# Antibody substitutions against a bacterial putative pterin-4-alpha-carbinolamine dehydratase

A loop proline, cradled by both antibody chains, was the most distinctive residue of this site on a bacterial putative pterin-4-alpha-carbinolamine dehydratase. Every structure and binding outcome here came from computation rather than experiment.

Target sequence: MSDLKNRHCEPPERFPGPMSPADRDAMLKQLHPEWNLDSDQGPISRRLRFGNFHETVGFVNAVAWIANREDHHPDLEVSYNQCVVRFTTHAVNGLTLNDFVCAARIDALLE

Starting antibody Fv: VH: QVQLVQSGAEVKKPGASVKVSCKAFGYTLTDYPLHWVRQAPGQGLEWVGWISPSSGQTRYAQKFQGRVTMTRDTSISTAYMELSRLRSDDTAVYYCARYVFVGVDGFDSWGQGTMVTVSS VL: DIQMTQSPSSVSASVGDRVTIACQASQYIDDFLNWYQQRPGKAPQLLIYAADNLQSGVPSRFSGSGSGTDFTLTINSLQPEDFATYYCQQLESLPWTFGGGTKLEIK

Predicted structure:
Amino acid sequence: MSDLKNRHCEPPERFPGPMSPADRDAMLKQLHPEWNLDSDQGPISRRLRFGNFHETVGFVNAVAWIANREDHHPDLEVSYNQCVVRFTTHAVNGLTLNDFVCAARIDALLE
Amino acid sequence: QVQLVQSGAEVKKPGASVKVSCKAFGYTLTDYPLHWVRQAPGQGLEWVGWISPSSGQTRYAQKFQGRVTMTRDTSISTAYMELSRLRSDDTAVYYCARYVFVGVDGFDSWGQGTMVTVSS
Amino acid sequence: DIQMTQSPSSVSASVGDRVTIACQASQYIDDFLNWYQQRPGKAPQLLIYAADNLQSGVPSRFSGSGSGTDFTLTINSLQPEDFATYYCQQLESLPWTFGGGTKLEIK
């Protein structure tokens, strides 16, 4: 089993529906502890804080790079020194592997 | 240990409906998706569809759309598959199977199967 | 839909033999391929997932290999309990589809 940060997002056709509660909980344990489950069906979210707007925008650009490469995009709330990143998979109205792969890749940016 | 126990064999006439049950033991039914797979006598395996026992969300293979309904009663840890307007080519063993993604990525537990025979 | 073609459809072998079963996908499926064993009158059982990972409790005489479109299941030193039908399954895209099966018979 490969590490999440080294995996790639899959086409939505791979997923019969949203990730089960047991698999979702197991996946959350592989992420940074600051990732939260906003509701039973997601999204998963993490708030990141920075020293200034330059650092915040730099992070946003790095997230965009990951999202474009994986063809899976978060919702972002960006302010002067903070960014909230939210992942969900609209095609299944819930969470898939893709949400966790992208979250893990973001965690790797901040190591 | 995880067990899936299905209802007994059924003999039906063309045009009737059948409802097969699948009771889960050794785990919480709502924690994992449940799939249904069938096998006609002497033939291979065919995916019928999927249900989330927690939300009730379903997805069916196109050939069964409109004829199959998957439901559950979480209070008795039981899932159901109902197939209507039966025809002779629906004669098969119907299996329920638990899907586990993390650590397995497959059907790690199967019911014993329910033979449904459709004959005039 | 992705078609899965298994070969041979049946094979006769003796206890102690080495048997190889092939499975070919009609399009690229990476390593999203599982192998199942089905004994007569019983439900299928997962043997191998993600092409080459043994399921817990499966004897080490079973192994899987391949990626992309061509996959193999190998059984070393056949035992009497290995005489069954084997199915591959792709999990790349819905509907998830199975191969036609390979019946392994005692010679």

Numbering runs sequentially along each chain, without an antibody numbering scheme. In the starting model, that proline, target Pro16, lay against heavy-chain His35, Trp50 and Arg59 and light-chain Leu94 and Trp96. Heavy-chain Phe101 and Val102 covered the target helix bearing Asp23 and Met27, while heavy-chain Asp105 formed a salt bridge with target Arg14. Each variant was made from and compared with the current lead, initially this design.

## Heavy-chain Q57I with light-chain L94F

With Q57I/L94F in place, the antibody was predicted to bind far worse. Heavy-chain Gln57 in CDR-H2 had rested on target Pro18. Light-chain Leu94 in CDR-L3 had packed against target Pro16 and shared a backbone hydrogen bond with target Glu13. The variant could not be placed reliably. A larger ring may have crowded the proline, but the two substitutions' effects were inseparable.

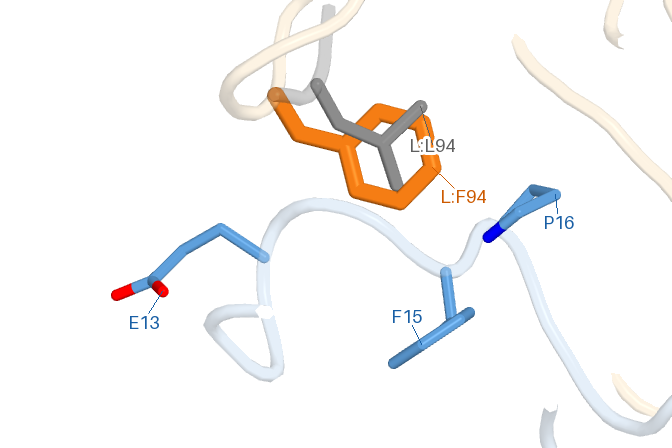
Light-chain L94F is shown near target Glu13, Phe15 and Pro16, with the old side chain gray, the new one orange and target residues blue. Each close-up shows one of several predicted models, with close polar atoms joined by dashes; the text counts only contacts that most of the models share.

## Heavy-chain F101Y

The F101Y substitution compromised predicted affinity. In CDR-H3, Phe101 had contacted target Met19, Asp23, Met27 and Leu97, with its backbone hydrogen-bonded to the aspartate. Tyrosine adds only a hydroxyl, whose cost beside nonpolar residues depends on exactly how the ring sits. Without a dependable bound model, the cause remained uncertain.

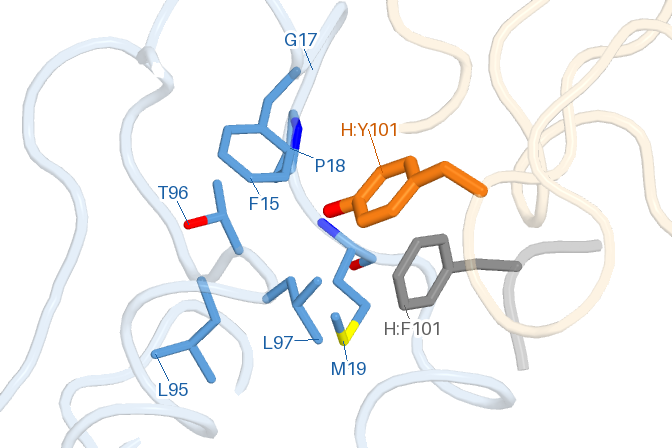
Heavy-chain F101Y is shown with target residues including Phe15, Met19 and Leu97.

## Heavy-chain S55E

In the S55E variant, modelled binding was weaker than in the current lead. Ser55 in CDR-H2 had made no consistent contact with the target, and the glutamate version gave no trustworthy complex, so contacts did not explain the loss.

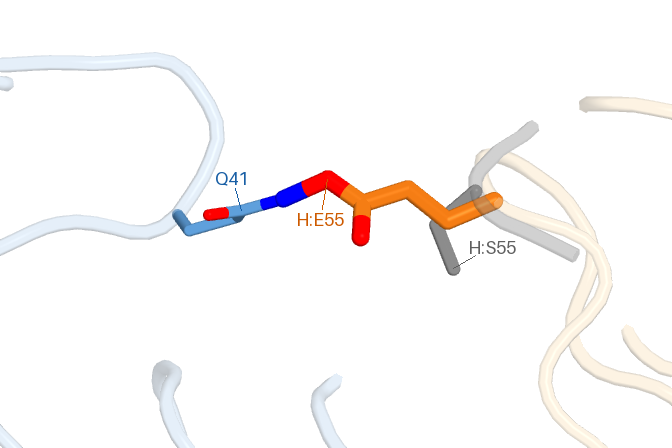
Heavy-chain S55E is shown with target Gln41.

## Heavy-chain H35D

With H35D, the antibody was expected to bind far worse. His35 in CDR-H1 had formed part of the cradle around target Pro16, and no convincing complex emerged after its replacement. Aspartate probably removed ring packing while putting a charge beside a nonpolar side chain that could not compensate for lost hydration.

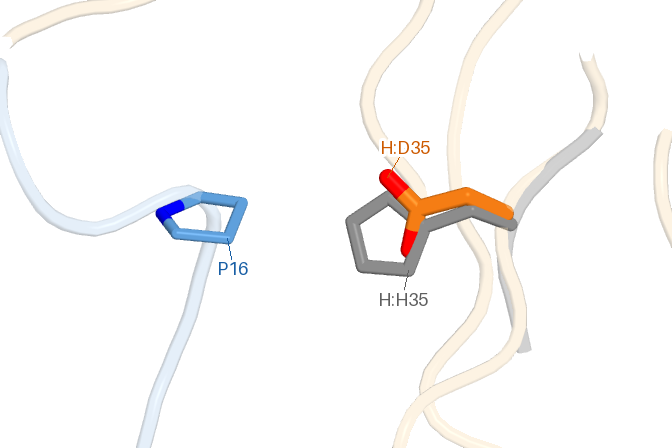
Heavy-chain H35D is laid onto the earlier design's pose beside target Pro16.

## Heavy-chain V102N

The V102N substitution sharply reduced computed affinity. Val102 in CDR-H3 had sat against target Asp23, Ala26 and Met27, with a backbone hydrogen bond to the aspartate. The variant's placement was uncertain. Asparagine is similar in size, so its polar amide was plausibly the problem against the alanine and methionine.

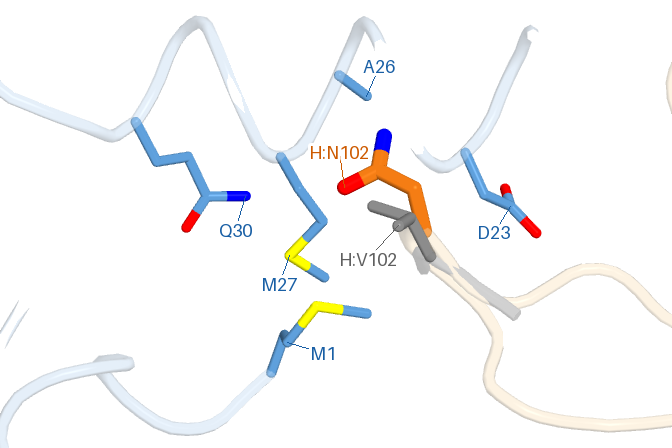
Heavy-chain V102N is shown with target residues including Asp23, Ala26 and Met27.

## Heavy-chain F101P

In the F101P variant, predicted binding was far weaker than in the current lead. No reliable pose remained. Proline lacks both the reach of phenylalanine and a backbone NH, so it probably sacrificed the packing on target Met19, Met27 and Leu97 together with the hydrogen bond to target Asp23.

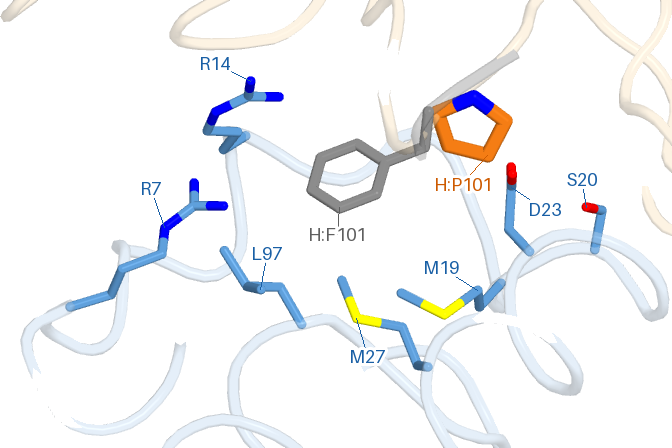
Heavy-chain F101P is laid onto the earlier design's pose near target Met19, Asp23, Met27 and Leu97.

## Heavy-chain Y99F

With Y99F in place, modelled binding was far worse. Tyr99 in CDR-H3 had only grazed target Arg14, yet removing its hydroxyl left no credible complex. That slight contact did not explain so large a loss. The hydroxyl may have supported the antibody's own loop structure.

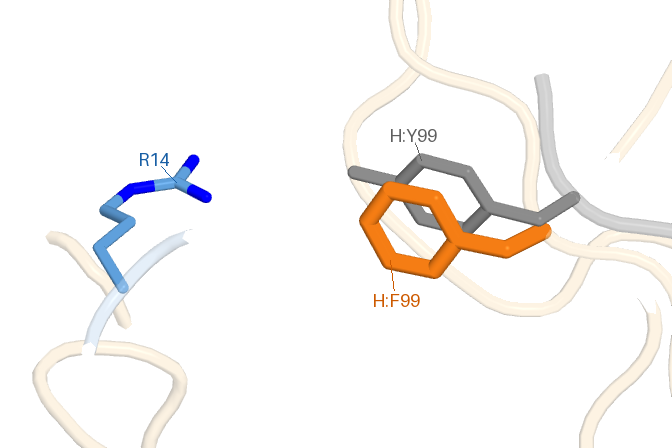
Heavy-chain Y99F is shown beside target Arg14.

## Heavy-chain W50I

The W50I substitution lowered predicted affinity. Trp50 in CDR-H2 had stretched across target Pro16, Gly17 and Pro18, whereas the isoleucine's contacts could not be established. Proline rings stack well on aromatic faces, and a smaller, branched side chain probably could not provide the same platform.

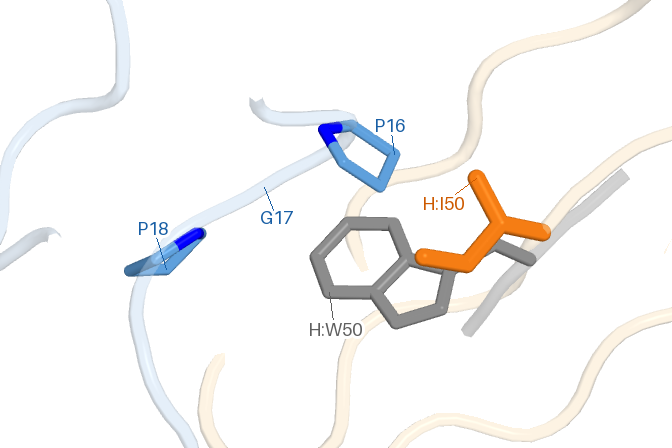
Heavy-chain W50I is shown with target Pro16, Gly17 and Pro18.

## Heavy-chain S52Y

In the S52Y variant, predicted binding was stronger than in the current lead. Ser52 in CDR-H2 had lacked a steady partner, but tyrosine reached target Gly17, Pro18 and Ser20 and hydrogen-bonded to the Pro18 backbone. Heavy-chain Trp50 also gained a hydrogen bond to the backbone of target Pro16.

Light-chain Ser93 lost its packing on target Glu13, and light-chain Leu94 lost its hydrogen bond to that residue, while a potentially repulsive approach between light-chain Glu92 and target Glu10 disappeared. Better coverage of the target loop plausibly outweighed the losses. S52Y was carried forward.

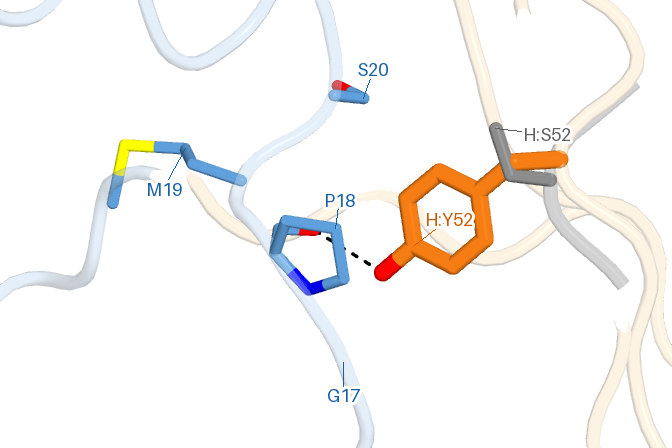
Heavy-chain S52Y is shown with target Gly17, Pro18, Met19 and Ser20.

## Heavy-chain F101Y/G103F

With F101Y/G103F added, the antibody was predicted to bind far worse. In CDR-H3, Phe101 had occupied the patch around target Met19 and Met27, while Gly103 had just brushed target Met1. The pair gave no dependable pose. Extra bulk may have distorted the loop, although this variant alone could not apportion blame.

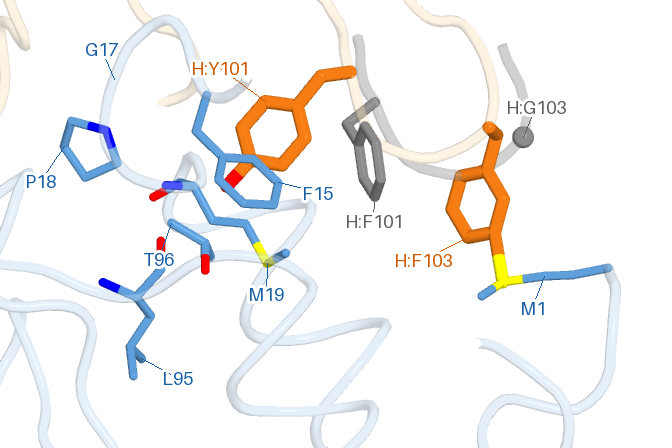
Heavy-chain F101Y/G103F is shown with target residues including Met1, Phe15 and Met19.

## Heavy-chain G103F

The G103F substitution alone compromised computed affinity. Glycine's glancing contact with target Met1 gave way to a phenylalanine with no lasting target contact. The ring apparently earned nothing at the interface, and CDR-H3 may have needed glycine's small size or backbone freedom.

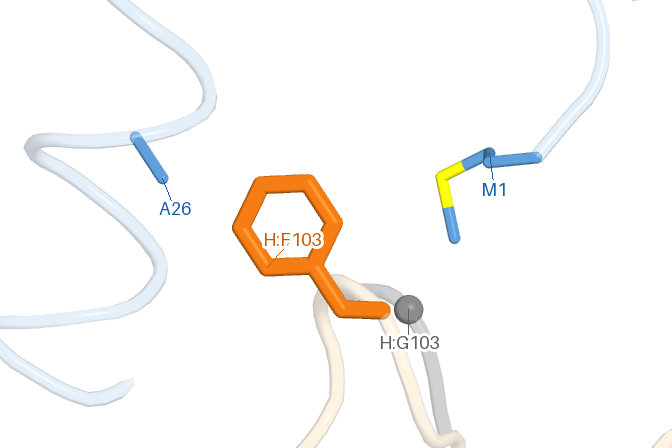
Heavy-chain G103F is shown with target Met1 and Ala26.

## Heavy-chain F101Y on the S52Y background

In this F101Y variant, predicted binding was about as strong as in the current lead. Tyrosine kept the packing on target Met19, Asp23 and Met27 and the backbone hydrogen bond to Asp23, though not the contact with target Leu97. The same substitution had hurt the starting design, suggesting that heavy-chain Tyr52 made the interface more tolerant. The lead kept its phenylalanine.

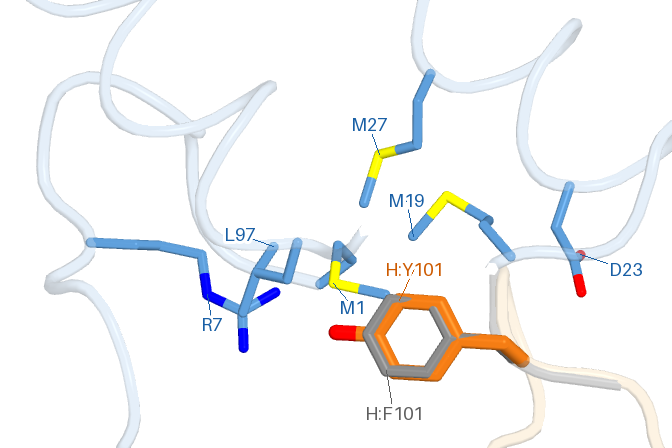
Heavy-chain F101Y is shown with target residues including Met19, Asp23, Met27 and Leu97.

## Heavy-chain Y52D/S54V

With Y52D/S54V in CDR-H2, the antibody was expected to bind worse. Asp52 merely skimmed target Pro18, giving up tyrosine's broad packing and hydrogen bond, while Val54 lay against target Pro21 as serine had. Heavy-chain Arg59 gained packing on target Pro16, but heavy-chain Trp50 lost its hydrogen bond there, and light-chain Glu92 again approached target Glu10. Losing the ring was a plausible cause, though neither substitution was tested alone.

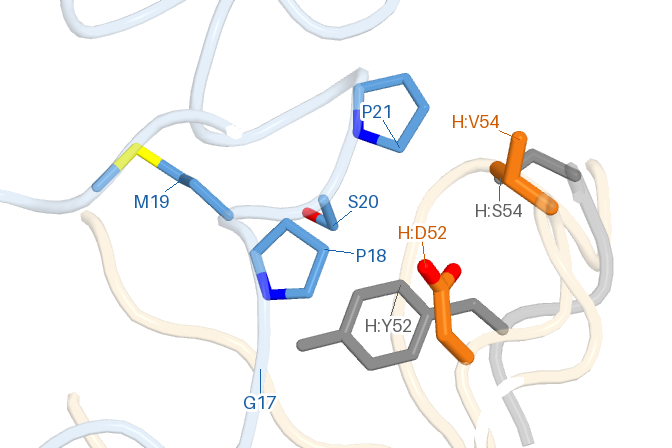
Heavy-chain Y52D/S54V is shown along the target stretch from Gly17 to Pro21.

## Heavy-chain R59D

The R59D substitution severely compromised predicted affinity. In the current lead, Arg59 in CDR-H2 had touched target Phe15 and Pro16 only lightly, and the variant had no well-defined pose. Those contacts explained little, but a short, negative side chain may have been a poor match for the target loop's backbone carbonyls.

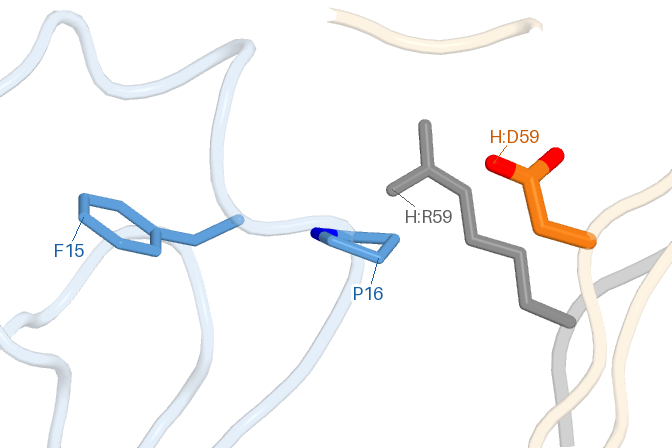
Heavy-chain R59D is shown beside target Phe15 and Pro16.

## Heavy-chain Q57Y

In the Q57Y variant, modelled binding was far weaker than in the current lead. Gln57 had made marginal contact with target Pro18 and Val92, and the tyrosine version could not be positioned with confidence. A rigid ring perhaps did not fit where a flexible chain had.

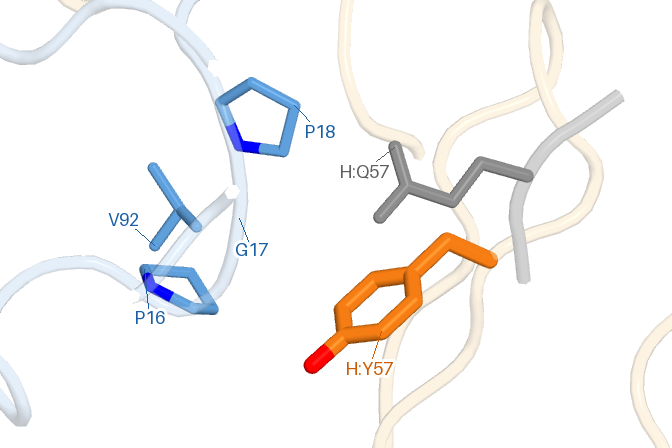
Heavy-chain Q57Y is shown with target Pro16, Gly17, Pro18 and Val92.

## Heavy-chain Q57M

With Q57M in place, the antibody was predicted to bind about the same. Methionine packed against target Pro18, which glutamine had only skirted. Both side chains are unbranched and flexible, which may explain the tolerance. The closer contact brought no clear benefit, and the substitution was not kept.

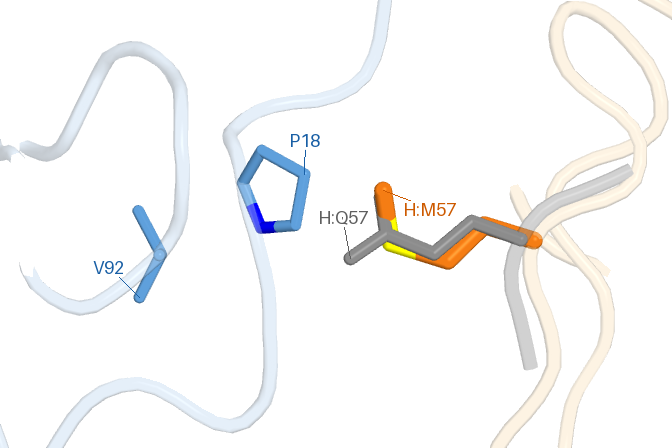
Heavy-chain Q57M is shown with target Pro18 and Val92.

## Heavy-chain Q57K/F101Y

The Q57K/F101Y pair greatly reduced computed affinity. Gln57 had bordered target Pro18 and Val92, and Phe101 had covered the target's methionine patch, but the new contacts could not be assigned. Because F101Y alone had been neutral on this lead, suspicion fell on lysine's charge, by itself or in combination with the tyrosine.

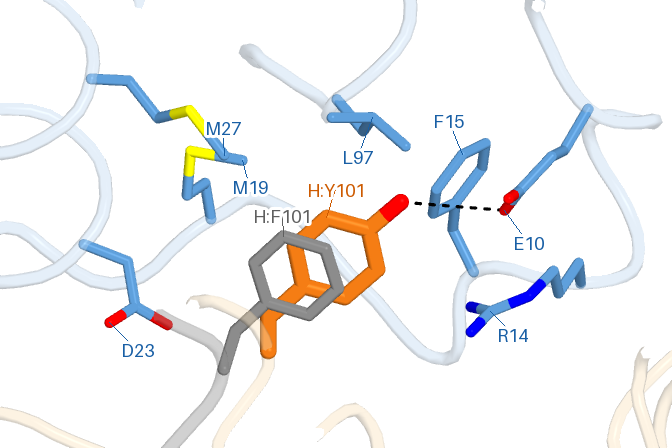
Heavy-chain F101Y is shown with target residues including Arg14, Met19, Asp23 and Met27.

## Heavy-chain P33D/F101Y

In the P33D/F101Y variant, predicted binding was stronger than in the current lead. Pro33 in CDR-H1 had grazed target Ser20, and aspartate made similarly faint contact with target Pro18 and Ser20. Tyr101 retained phenylalanine's contacts, including target Leu97.

Heavy-chain Tyr52 shifted its hydrogen bond from the backbone of target Pro18 to that of Met19 and gained packing on target Met19 and Pro21. Heavy-chain Trp50 lost its hydrogen bond to target Pro16. The benefit may therefore have come indirectly, through reseating of the target loop. P33D was never tried alone, so the credit belonged to the pair, and both were kept.

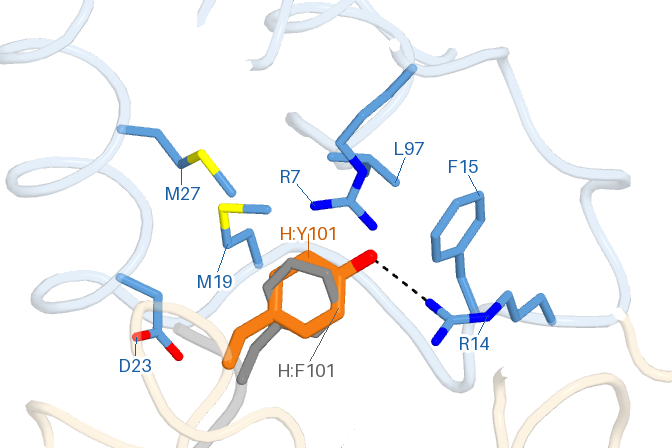
Heavy-chain F101Y is shown with target residues including Met19, Asp23, Met27 and Leu97.

## Heavy-chain P33D/S52Y/F101Y

The best design overall carried these three substitutions and was predicted to bind far better than the starting antibody, with a confidently modelled interface.

Final sequence: VH: QVQLVQSGAEVKKPGASVKVSCKAFGYTLTDYDLHWVRQAPGQGLEWVGWIYPSSGQTRYAQKFQGRVTMTRDTSISTAYMELSRLRSDDTAVYYCARYVYVGVDGFDSWGQGTMVTVSS VL: DIQMTQSPSSVSASVGDRVTIACQASQYIDDFLNWYQQRPGKAPQLLIYAADNLQSGVPSRFSGSGSGTDFTLTINSLQPEDFATYYCQQLESLPWTFGGGTKLEIK

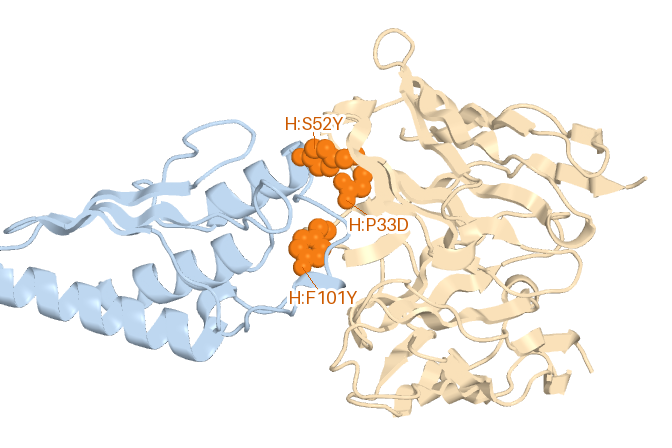
The whole final complex is shown with the target pale blue, the antibody pale orange and side chains that differ from the start as orange spheres.

The predictions favored aromatic surfaces along the target's proline-rich loop: heavy-chain Trp50 and Tyr52, with light-chain Leu94 and Trp96 helping to enclose target Pro16. Heavy-chain Tyr52 and Arg59 also supplied hydrogen bonds to that loop's backbone. Against the target helix, they favored an aromatic residue at heavy-chain position 101 and nonpolar valine at 102, both with backbones able to hydrogen-bond to target Asp23. Tyrosine at 101 depended on context and was part of a gain only alongside heavy-chain Asp33. Heavy-chain Asp31's backbone bonds to target Ser20 and Ala22, and heavy-chain Asp105's salt bridge to target Arg14, appeared in both the starting and final models but were never tested.

On the heavy chain, the predictions also favored keeping Tyr99, a small Gly103 and a flexible, uncharged residue at 57. They argued against aspartate at 35 or 59, glutamate at 55, isoleucine at 50, proline at 101, a polar amide at 102, and bulky rings at 57 or 103.